Q: What chemical problem does this site on the Cyanovirin-N domain-containing protein of Rhypophila decipiens pose for a nanobody?

A: Its strands mix tryptophans with amide and charged side chains. A binder has to cover the aromatic rings while supplying hydrogen-bond partners for the polar groups it shields from water.

Q: The target sequence is: MHFAAAATAAIVLMARSALASPVASPSSSVPTVAPTSVMLGEILSEAESAAKDAELAAAGVAVDESVLAFSAGDAEGSLDKRSYLGTCGSCGIATVNGEYALECRCRNSAGAVDWTRIVLNRCLANANGQLDWRRNGGFQGSCSSYVLEGNRNFQSKCRNNAGATNWAWAKNLEERIHNWNGVLGCDV

The starting nanobody is: QVQLQESGGGLVQAGGSLRLSCAASGRTDGIESDGWFRQAPGKEREFVAAISVSDGSTNYADSVKGRFTISRDNAKNTVYLQMNSLKPEDTAVYYCAAQEEVDESSPAHYWGQGTQVTVSS

This is the structural model for those sequences.
Amino acid sequence: MHFAAAATAAIVLMARSALASPVASPSSSVPTVAPTSVMLGEILSEAESAAKDAELAAAGVAVDESVLAFSAGDAEGSLDKRSYLGTCGSCGIATVNGEYALECRCRNSAGAVDWTRIVLNRCLANANGQLDWRRNGGFQGSCSSYVLEGNRNFQSKCRNNAGATNWAWAKNLEERIHNWNGVLGCDV
Amino acid sequence: QVQLQESGGGLVQAGGSLRLSCAASGRTDGIESDGWFRQAPGKEREFVAAISVSDGSTNYADSVKGRFTISRDNAKNTVYLQMNSLKPEDTAVYYCAAQEEVDESSPAHYWGQGTQVTVSS
């Protein structure tokens, strides 16, 4: 998959204003493959991104341009793995085909900013009424509704072993979800 | 309305043990779960452990699994955190928390003032 990486290259479909970049340039100089423990999300298609942008514009929500300037707060040395709160803007929870996903506009190492999402069922499980990190945990099989506080503290209402449904305690998504060179992913 | 008071913090050597207590008072009948959180200097508050009032089930942060145990004494309205095999990275202010379901769409949280735990090497 050479990045073909495709995913990455396809992602870089050059759907954004920096789109005219020569193909050879992005594929060779940047990529560090995410560790196998990381479930990578996806870059939104051009059509999906336009819809998200139109949604924000219609709601009167200002585009958060600070994403491009917020590199000074990143204390990590890795260009491929970055805190999403420090390198992404317009974060929120979307429902994609019935599944909750964290969606943000994230900056990559080349400075491009694209919409990206990670479906949370790929990252979280319901462990007896509490959210726990687990690859393909599928928490929504027994949890519903959500609260997202501060773009990081995620809660869902989950069934426990007694059969009761209660709000799980907040899971700090920044614990395991990061911006991997412009793509959200969870280390599970 | 709900008041939480932590106690039991202090200085302990690495490898040692410490038990924290959190006494709840006031209107406690709506509390559905209790939790412990901690905050080290310069870091954000992080989840440590929680226990469900309804069935006693527990959940732990990965960093403390197998070393820490949360428990509850319903007669005393007191929640405990037993901390074993302590490490210097466990140094933090520890906060007791309680969660009440106020309505269908959001929970309410109550916090204690915190107790300092310092683990020396």
């Amino acid at each position: 998959m050479h990045f073909a990486a495709a995913a990455t290259a396809a992602i870089v479909l050059m759907a954004r204003s920096a789109l005219a970049s020569p193909v050879a340039s992005p594929s060779s100089s940047v990529p560090t493959v995410a560790p196998t423990s990381v479930m990578l999300g996806e870059i939104l298609s051009e059509a999906e991104s336009a819809a998200k942008d139109a949604e924000l514009a219609a709601a009167g929500v200002a585009v958060d341009e600070s994403v491009l300037a917020f590199s000074a707060g990143d204390a990590e040395g890795s260009l491929d793995k970055r805190s999403y709160l420090g390198t992404c803007g317009s974060c929120g929870i979307a429902t994609v085909n019935g599944e909750y996903a964290l969606e943000c506009r994230c900056r990559n190492s080349a400075g491009a900013v694209d919409w990206t999402r990670i479906v949370l069922n790929r990252c979280l499980a319901n462990a007896n009424g509490q959210l726990d990190w687990r690859r393909n945990g599928g928490f929504q099989g027994s949890c519903s509704s959500y609260v997202l506080e501060g773009n990081r503290n995620f809660q869902s209402k989950c069934r426990n072993n007694a059969g009761a449904t209660n709000w799980a305690w907040a899971k700090n998504l920044e614990e395991r979800i990061h911006n991997w060179n412009g793509v959200l992913g969870c280390d599970v | 309305q709900v008041q939480l008071q932590e106690s039991g913090g202090g200085l302990v050597q690495a490898g040692g043990s410490l038990r924290l207590s959190c006494a709840a008072s006031g209107r406690t009948d709506g509390i559905e779960s209790d939790g412990w959180f901690r905050q080290a200097p310069g870091k954000e508050r992080e989840f440590v452990a929680a226990i469900s009032v309804s069935d006693g089930s527990t959940n732990y942060a990965d960093s403390v699994k197998g070393r820490f145990t949360i428990s509850r004494d319903n007669a005393k309205n007191t929640v405990y955190l037993q901390m074993n095999s302590l490490k210097p990275e466990d140094t933090a202010v520890y906060y007791c928390a309680a969660q009440e379901e106020v309505d269908e769409s959001s929970p309410a949280h109550y916090w204690g003032q915190g107790t300092q735990v310092t683990v020396s090497s």

How do they meet, and how are changes judged?

A: All structures and outcomes are computed rather than measured, with each change judged from a predicted interface. Initially, binder S33, F37, A50, A97, Q99 and H109 surround target W169, while Q99 and P107 rest against target W167. Numbering is sequential along each chain, with no antibody scheme, and here every residue numbered above 121 is the target's and the rest are the binder's. Each variant is built on and compared with the baseline, the best design so far.

Q: What is the binding consequence of D to M at position 34?

A: Enhanced binding is predicted, and this becomes the baseline. Both residues at this CDR1 position only graze target W169. Elsewhere, the backbones of E104 and S106 gain hydrogen bonds to target K157 and W167, so the benefit may be indirect.

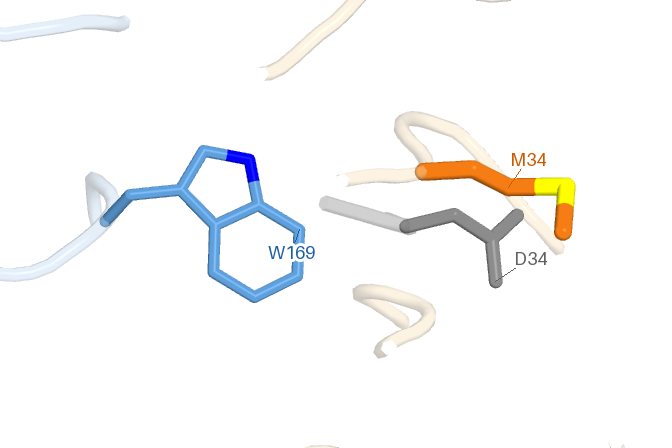
D to M at position 34 near target W169, with the old side chain gray, the new one orange and the target blue. The close-ups each come from a single predicted structure, whose polar contacts are dashed; the text goes by what most predictions agree on, which may be fewer bonds.

Q: Is binding worse or better with N to R at position 59?

A: Far worse, by prediction. In CDR2, N59 lightly touches target Q130, L131, D132 and K171. With arginine, no reliable binding arrangement emerges, perhaps because a long, positive side chain fits poorly near K171.

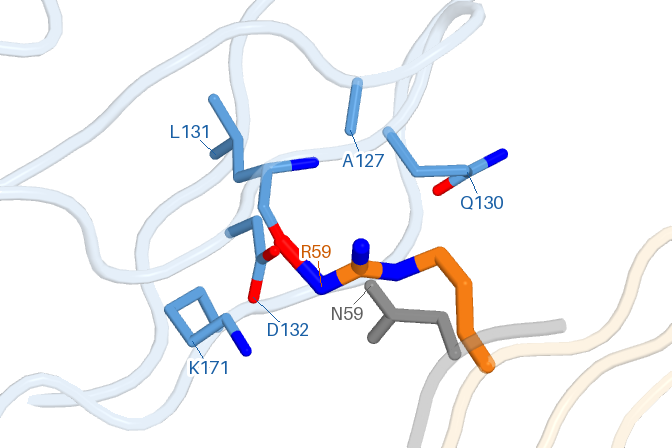
N to R at position 59, with target Q130, L131, D132 and K171.

Q: Should E to Q at position 101 with S to Y at position 106 keep, gain or lose binding?

A: It is expected to keep it, and the baseline stays. In CDR3, Q101 grazes target N166 as glutamate does, and also A164. Y106 gives up serine's backbone hydrogen bond to target W167, and its ring adds no substantial packing.

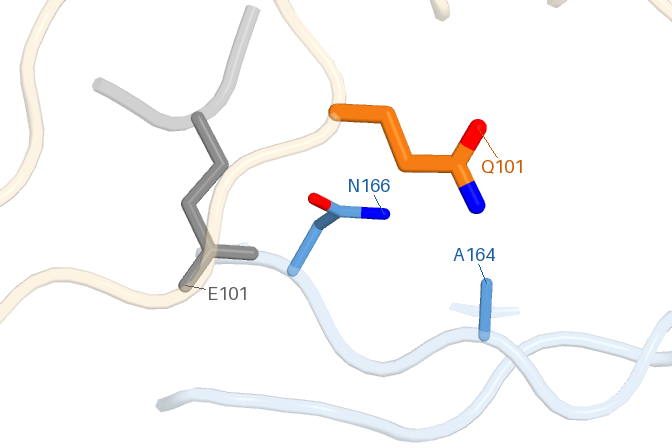
E to Q at position 101 near target A164 and N166, with the old binder laid onto the new pose.

Q: What does N to P at position 59 do to binding?

A: Reduced binding is predicted. Proline sits more closely against target Q130, but S57 loses its hydrogen bond to N128 and E44 its salt bridge to R152. The rigid ring may disturb the surrounding fit.

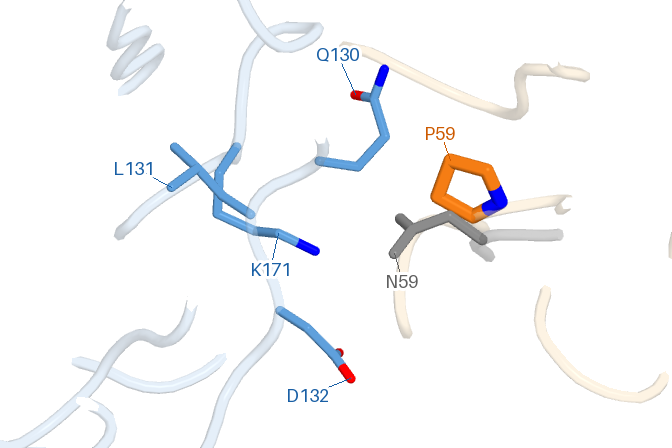
N to P at position 59, with target Q130, L131, D132 and K171.

Q: Is binding worse or better with S to T at position 57?

A: Better, as modelled, and the change is kept. The nanobody shifts, and this CDR2 residue trades a hydrogen bond to target N128 for one to N160, as does D55. Threonine retains the hydroxyl and adds a methyl group, which may favor the new placement.

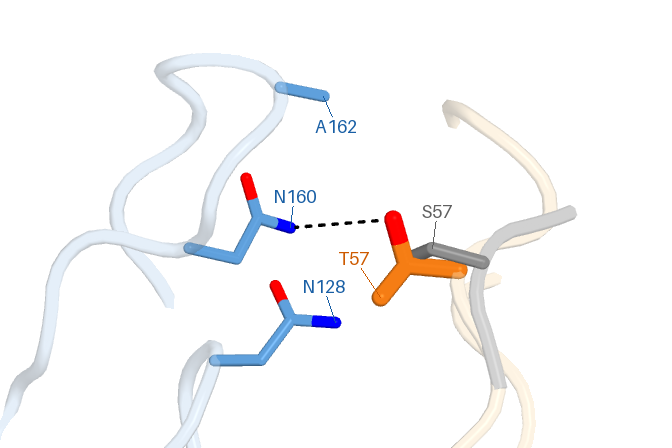
S to T at position 57 near target N128, N160 and A162, with the old binder laid onto the new pose.

Q: Is S to I at position 106 expected to keep, gain or lose binding?

A: It is expected to lose binding. Serine brushes target V147 and W167, whereas isoleucine brushes only W167. The added hydrocarbon finds no close packing, though these contacts do not fully explain the decline.

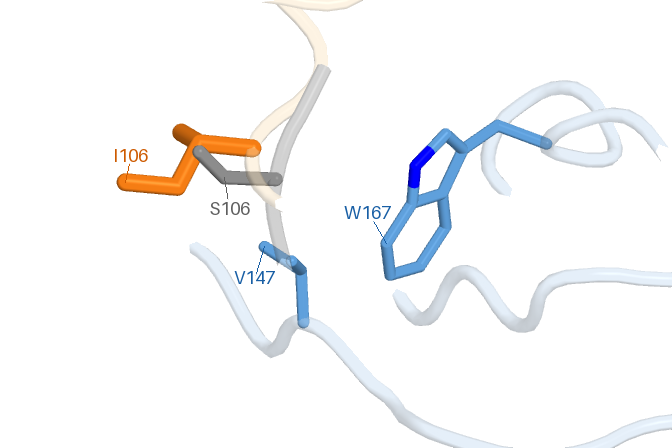
S to I at position 106, with target V147 and W167.

Q: Summarise the effect of S to G at position 33 with S to R at position 52.

A: Predicted binding is enhanced, and both changes enter the baseline. In CDR1, glycine gives up serine's hydrogen bond and packing with target W169. In CDR2, where serine only skims target N166, the longer arginine hydrogen-bonds to the N128 backbone. The nanobody shifts, and the backbones of framework E44 and R45 bond to target R152 and N153. Neither change can be credited alone.

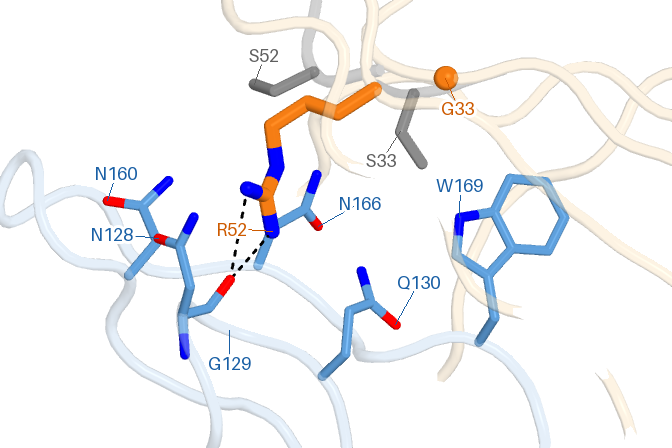
S to R at position 52 and S to G at position 33, with target N128, N166 and W169.

Q: Is binding worse or better with V to P at position 102?

A: Far worse in the prediction, with no dependable placement. Valine makes only slight contact with target N166, so proline may instead do its harm by restricting the CDR3 backbone.

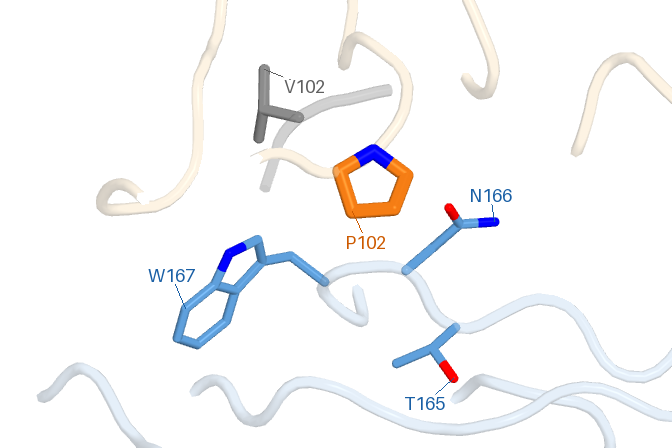
V to P at position 102, with target T165, N166 and W167.

Q: Should S to G at position 106 with P to G at position 107 keep, gain or lose binding?

A: A large loss is expected, and the complex becomes uncertain. S106 has only light contacts, but P107 lies against target Q155 and W167. Two glycines remove that ring and probably loosen the loop.

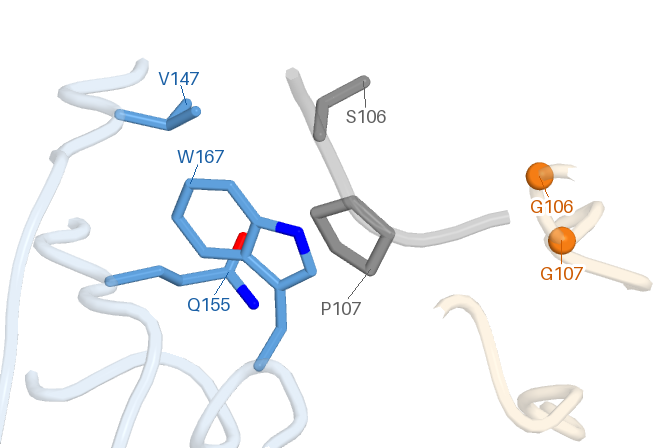
P to G at position 107 and S to G at position 106, laid onto the earlier pose, with target V147, Q155 and W167.

Q: What follows from R to H at position 52, S to I at position 105 and S to F at position 106?

A: Greatly reduced binding is predicted, without a trustworthy pose. The arginine that bonds to target N128 is gone, and bulky groups replace two serines beside target V147 and W167. Either could contribute.

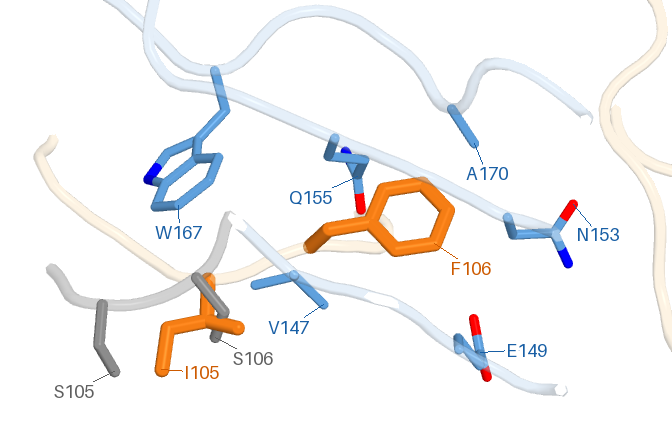
S to F at position 106 and S to I at position 105, laid onto the earlier pose, with target V147, Q155 and W167.

Q: Is binding worse or better with V to D at position 102, S to E at position 106 and H to K at position 109?

A: Neither; predicted binding is about the same, so the baseline stands. The two acidic residues remain marginal contacts, and lysine loses histidine's packing on target W169. New packing by E32 and Q99 on target N166 may compensate.

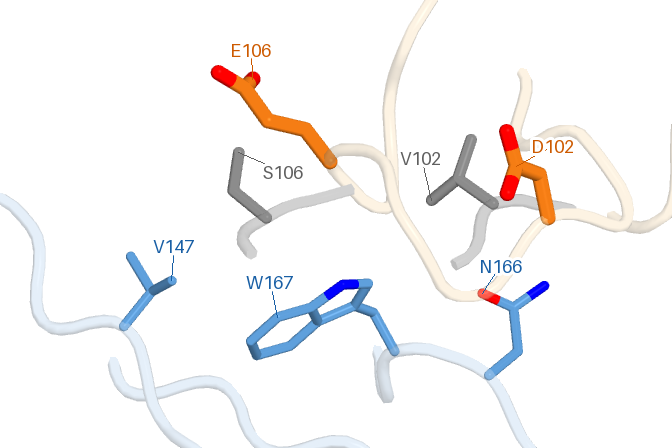
V to D at position 102 and S to E at position 106, with target V147, N166 and W167.

Q: Should E to N at position 32, V to S at position 102 and S to E at position 106 keep, gain or lose binding?

A: They are expected to keep it, and are not carried forward. In CDR1, N32 turns a glancing contact with target N166 into a hydrogen bond, while positions 102 and 106 stay peripheral. An exposed hydrogen bond may add little because water competes for it.

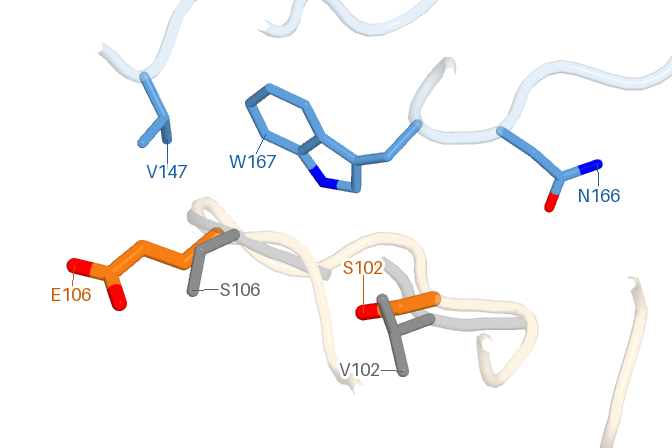
S to E at position 106 and V to S at position 102, with target V147, N166 and W167.

Q: Summarise the effect of V to D at position 102, D to S at position 103 and H to Y at position 109.

A: Enhanced binding is predicted, and all three join the baseline. The D102 backbone now hydrogen-bonds to target N166. Position 103 exchanges a salt bridge with target K157 for backbone hydrogen bonds to K157 and W167. Tyrosine, with both a ring and a hydroxyl, preserves the packing on target W169 and adds a hydrogen bond to Q155. The credit belongs to the combination.

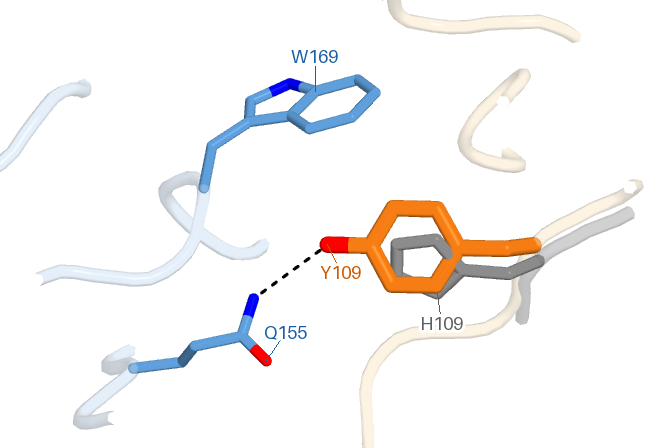
H to Y at position 109, with target Q155 and W169.

Q: Is binding worse or better with D to P at position 55 and Y to L at position 109?

A: Far worse, as computed. In CDR2, proline loses aspartate's hydrogen bond to target N128, and R52 loses its bond there too. Leucine still meets target W169, but its side chain cannot bond to Q155. Losing polar contacts in both places plausibly explains the drop.

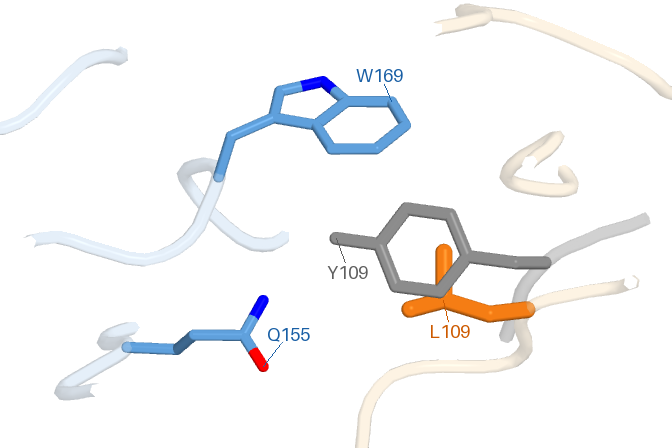
Y to L at position 109, with target Q155 and W169.

Q: Should N to S at position 59 keep, gain or lose binding?

A: It is predicted to keep it, and the baseline retains asparagine. Serine still rests against target Q130 but lacks asparagine's hydrogen bond to it, suggesting that this bond contributes little.

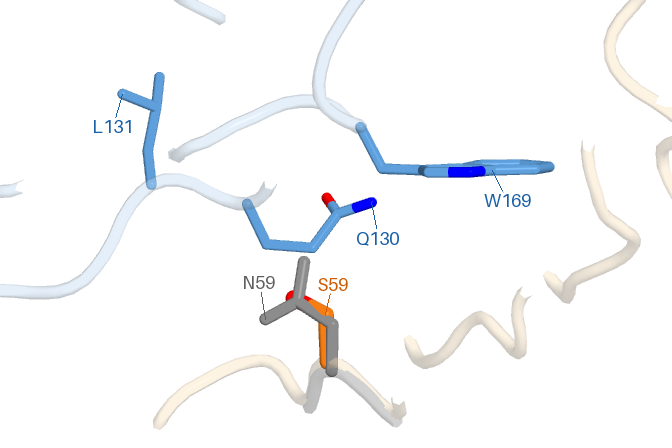
N to S at position 59, with target Q130, L131 and W169.

Q: What is the consequence of S to I at position 105?

A: Predicted binding is essentially unaltered, and serine stays. Both residues merely skirt target V147 and W167. Neighboring S106 loses its backbone hydrogen bond to W167 without evident cost.

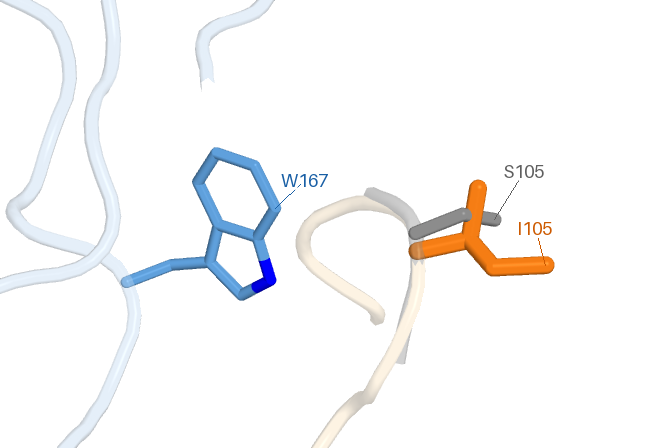
S to I at position 105, with target W167.

Q: Is binding worse or better with S to L at position 106 and P to Q at position 107?

A: Worse, by prediction. Leucine keeps the backbone bond to target W167 and adds packing on V147 and W167. Glutamine, however, only grazes the V147, Q155 and W167 surface that proline covers, a loss that may outweigh the gain.

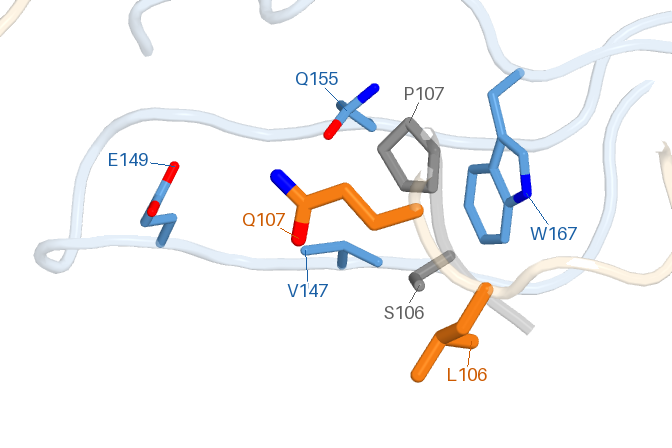
P to Q at position 107 and S to L at position 106, with target V147, Q155 and W167.

Q: Should R to H at position 52, Q to W at position 99 and D to H at position 102 keep, gain or lose binding?

A: A large loss is expected, with no credible docking. The original residues hydrogen-bond to target N128, W167 and N166, respectively, and Q99 fits against both W167 and W169. Tryptophan may crowd that space, but its effect is not isolated.

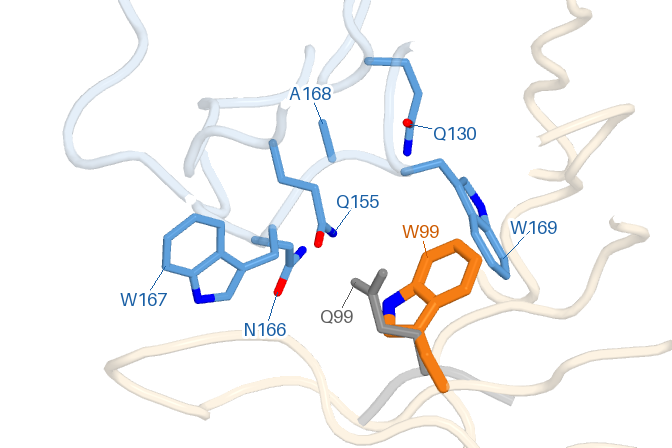
Q to W at position 99, with target Q155, N166, W167 and W169.

Q: Which design is best overall?

A: The one carrying G33, M34, R52, T57, D102, S103 and Y109. It has a confidently modelled interface and is predicted to bind far better than the start.

Its sequence is: QVQLQESGGGLVQAGGSLRLSCAASGRTDGIEGMGWFRQAPGKEREFVAAIRVSDGTTNYADSVKGRFTISRDNAKNTVYLQMNSLKPEDTAVYYCAAQEEDSESSPAYYWGQGTQVTVSS

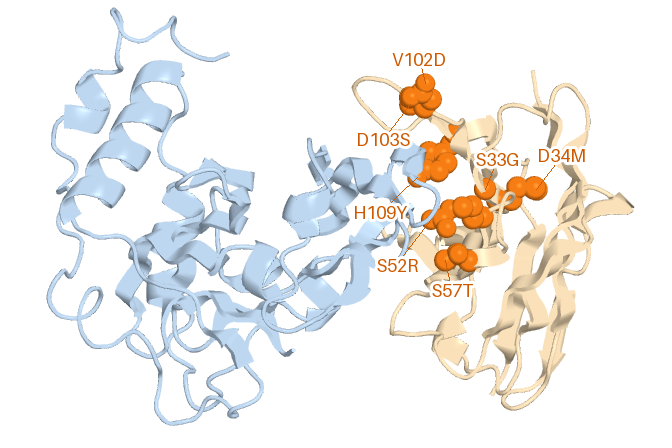
The final complex, with the target pale blue, the binder pale orange and side chains that differ from the start as orange spheres.

Q: What does this target want from a binder?

A: The predictions favor covering target W169 with aromatic F37, F47 and Y109 and small A50 and A97, and covering target W167 with Q99 and P107. Around this core they favor polar partners: tyrosine at 109 for target Q155, and R52, D55 and T57 for target N128. The CDR3 backbone at 102, 103 and 106 bonds to target K157, N166 and W167, while acidic E44 and D62 pair with target R152 and R176.

They disfavor arginine or proline at 59 and proline at 102. Combinations that replace R52, D55, Q99 or P107 also fare poorly, although individual blame is uncertain. No variant with a larger side chain at 105 or 106 improves predicted binding, so serine appears sufficient at both.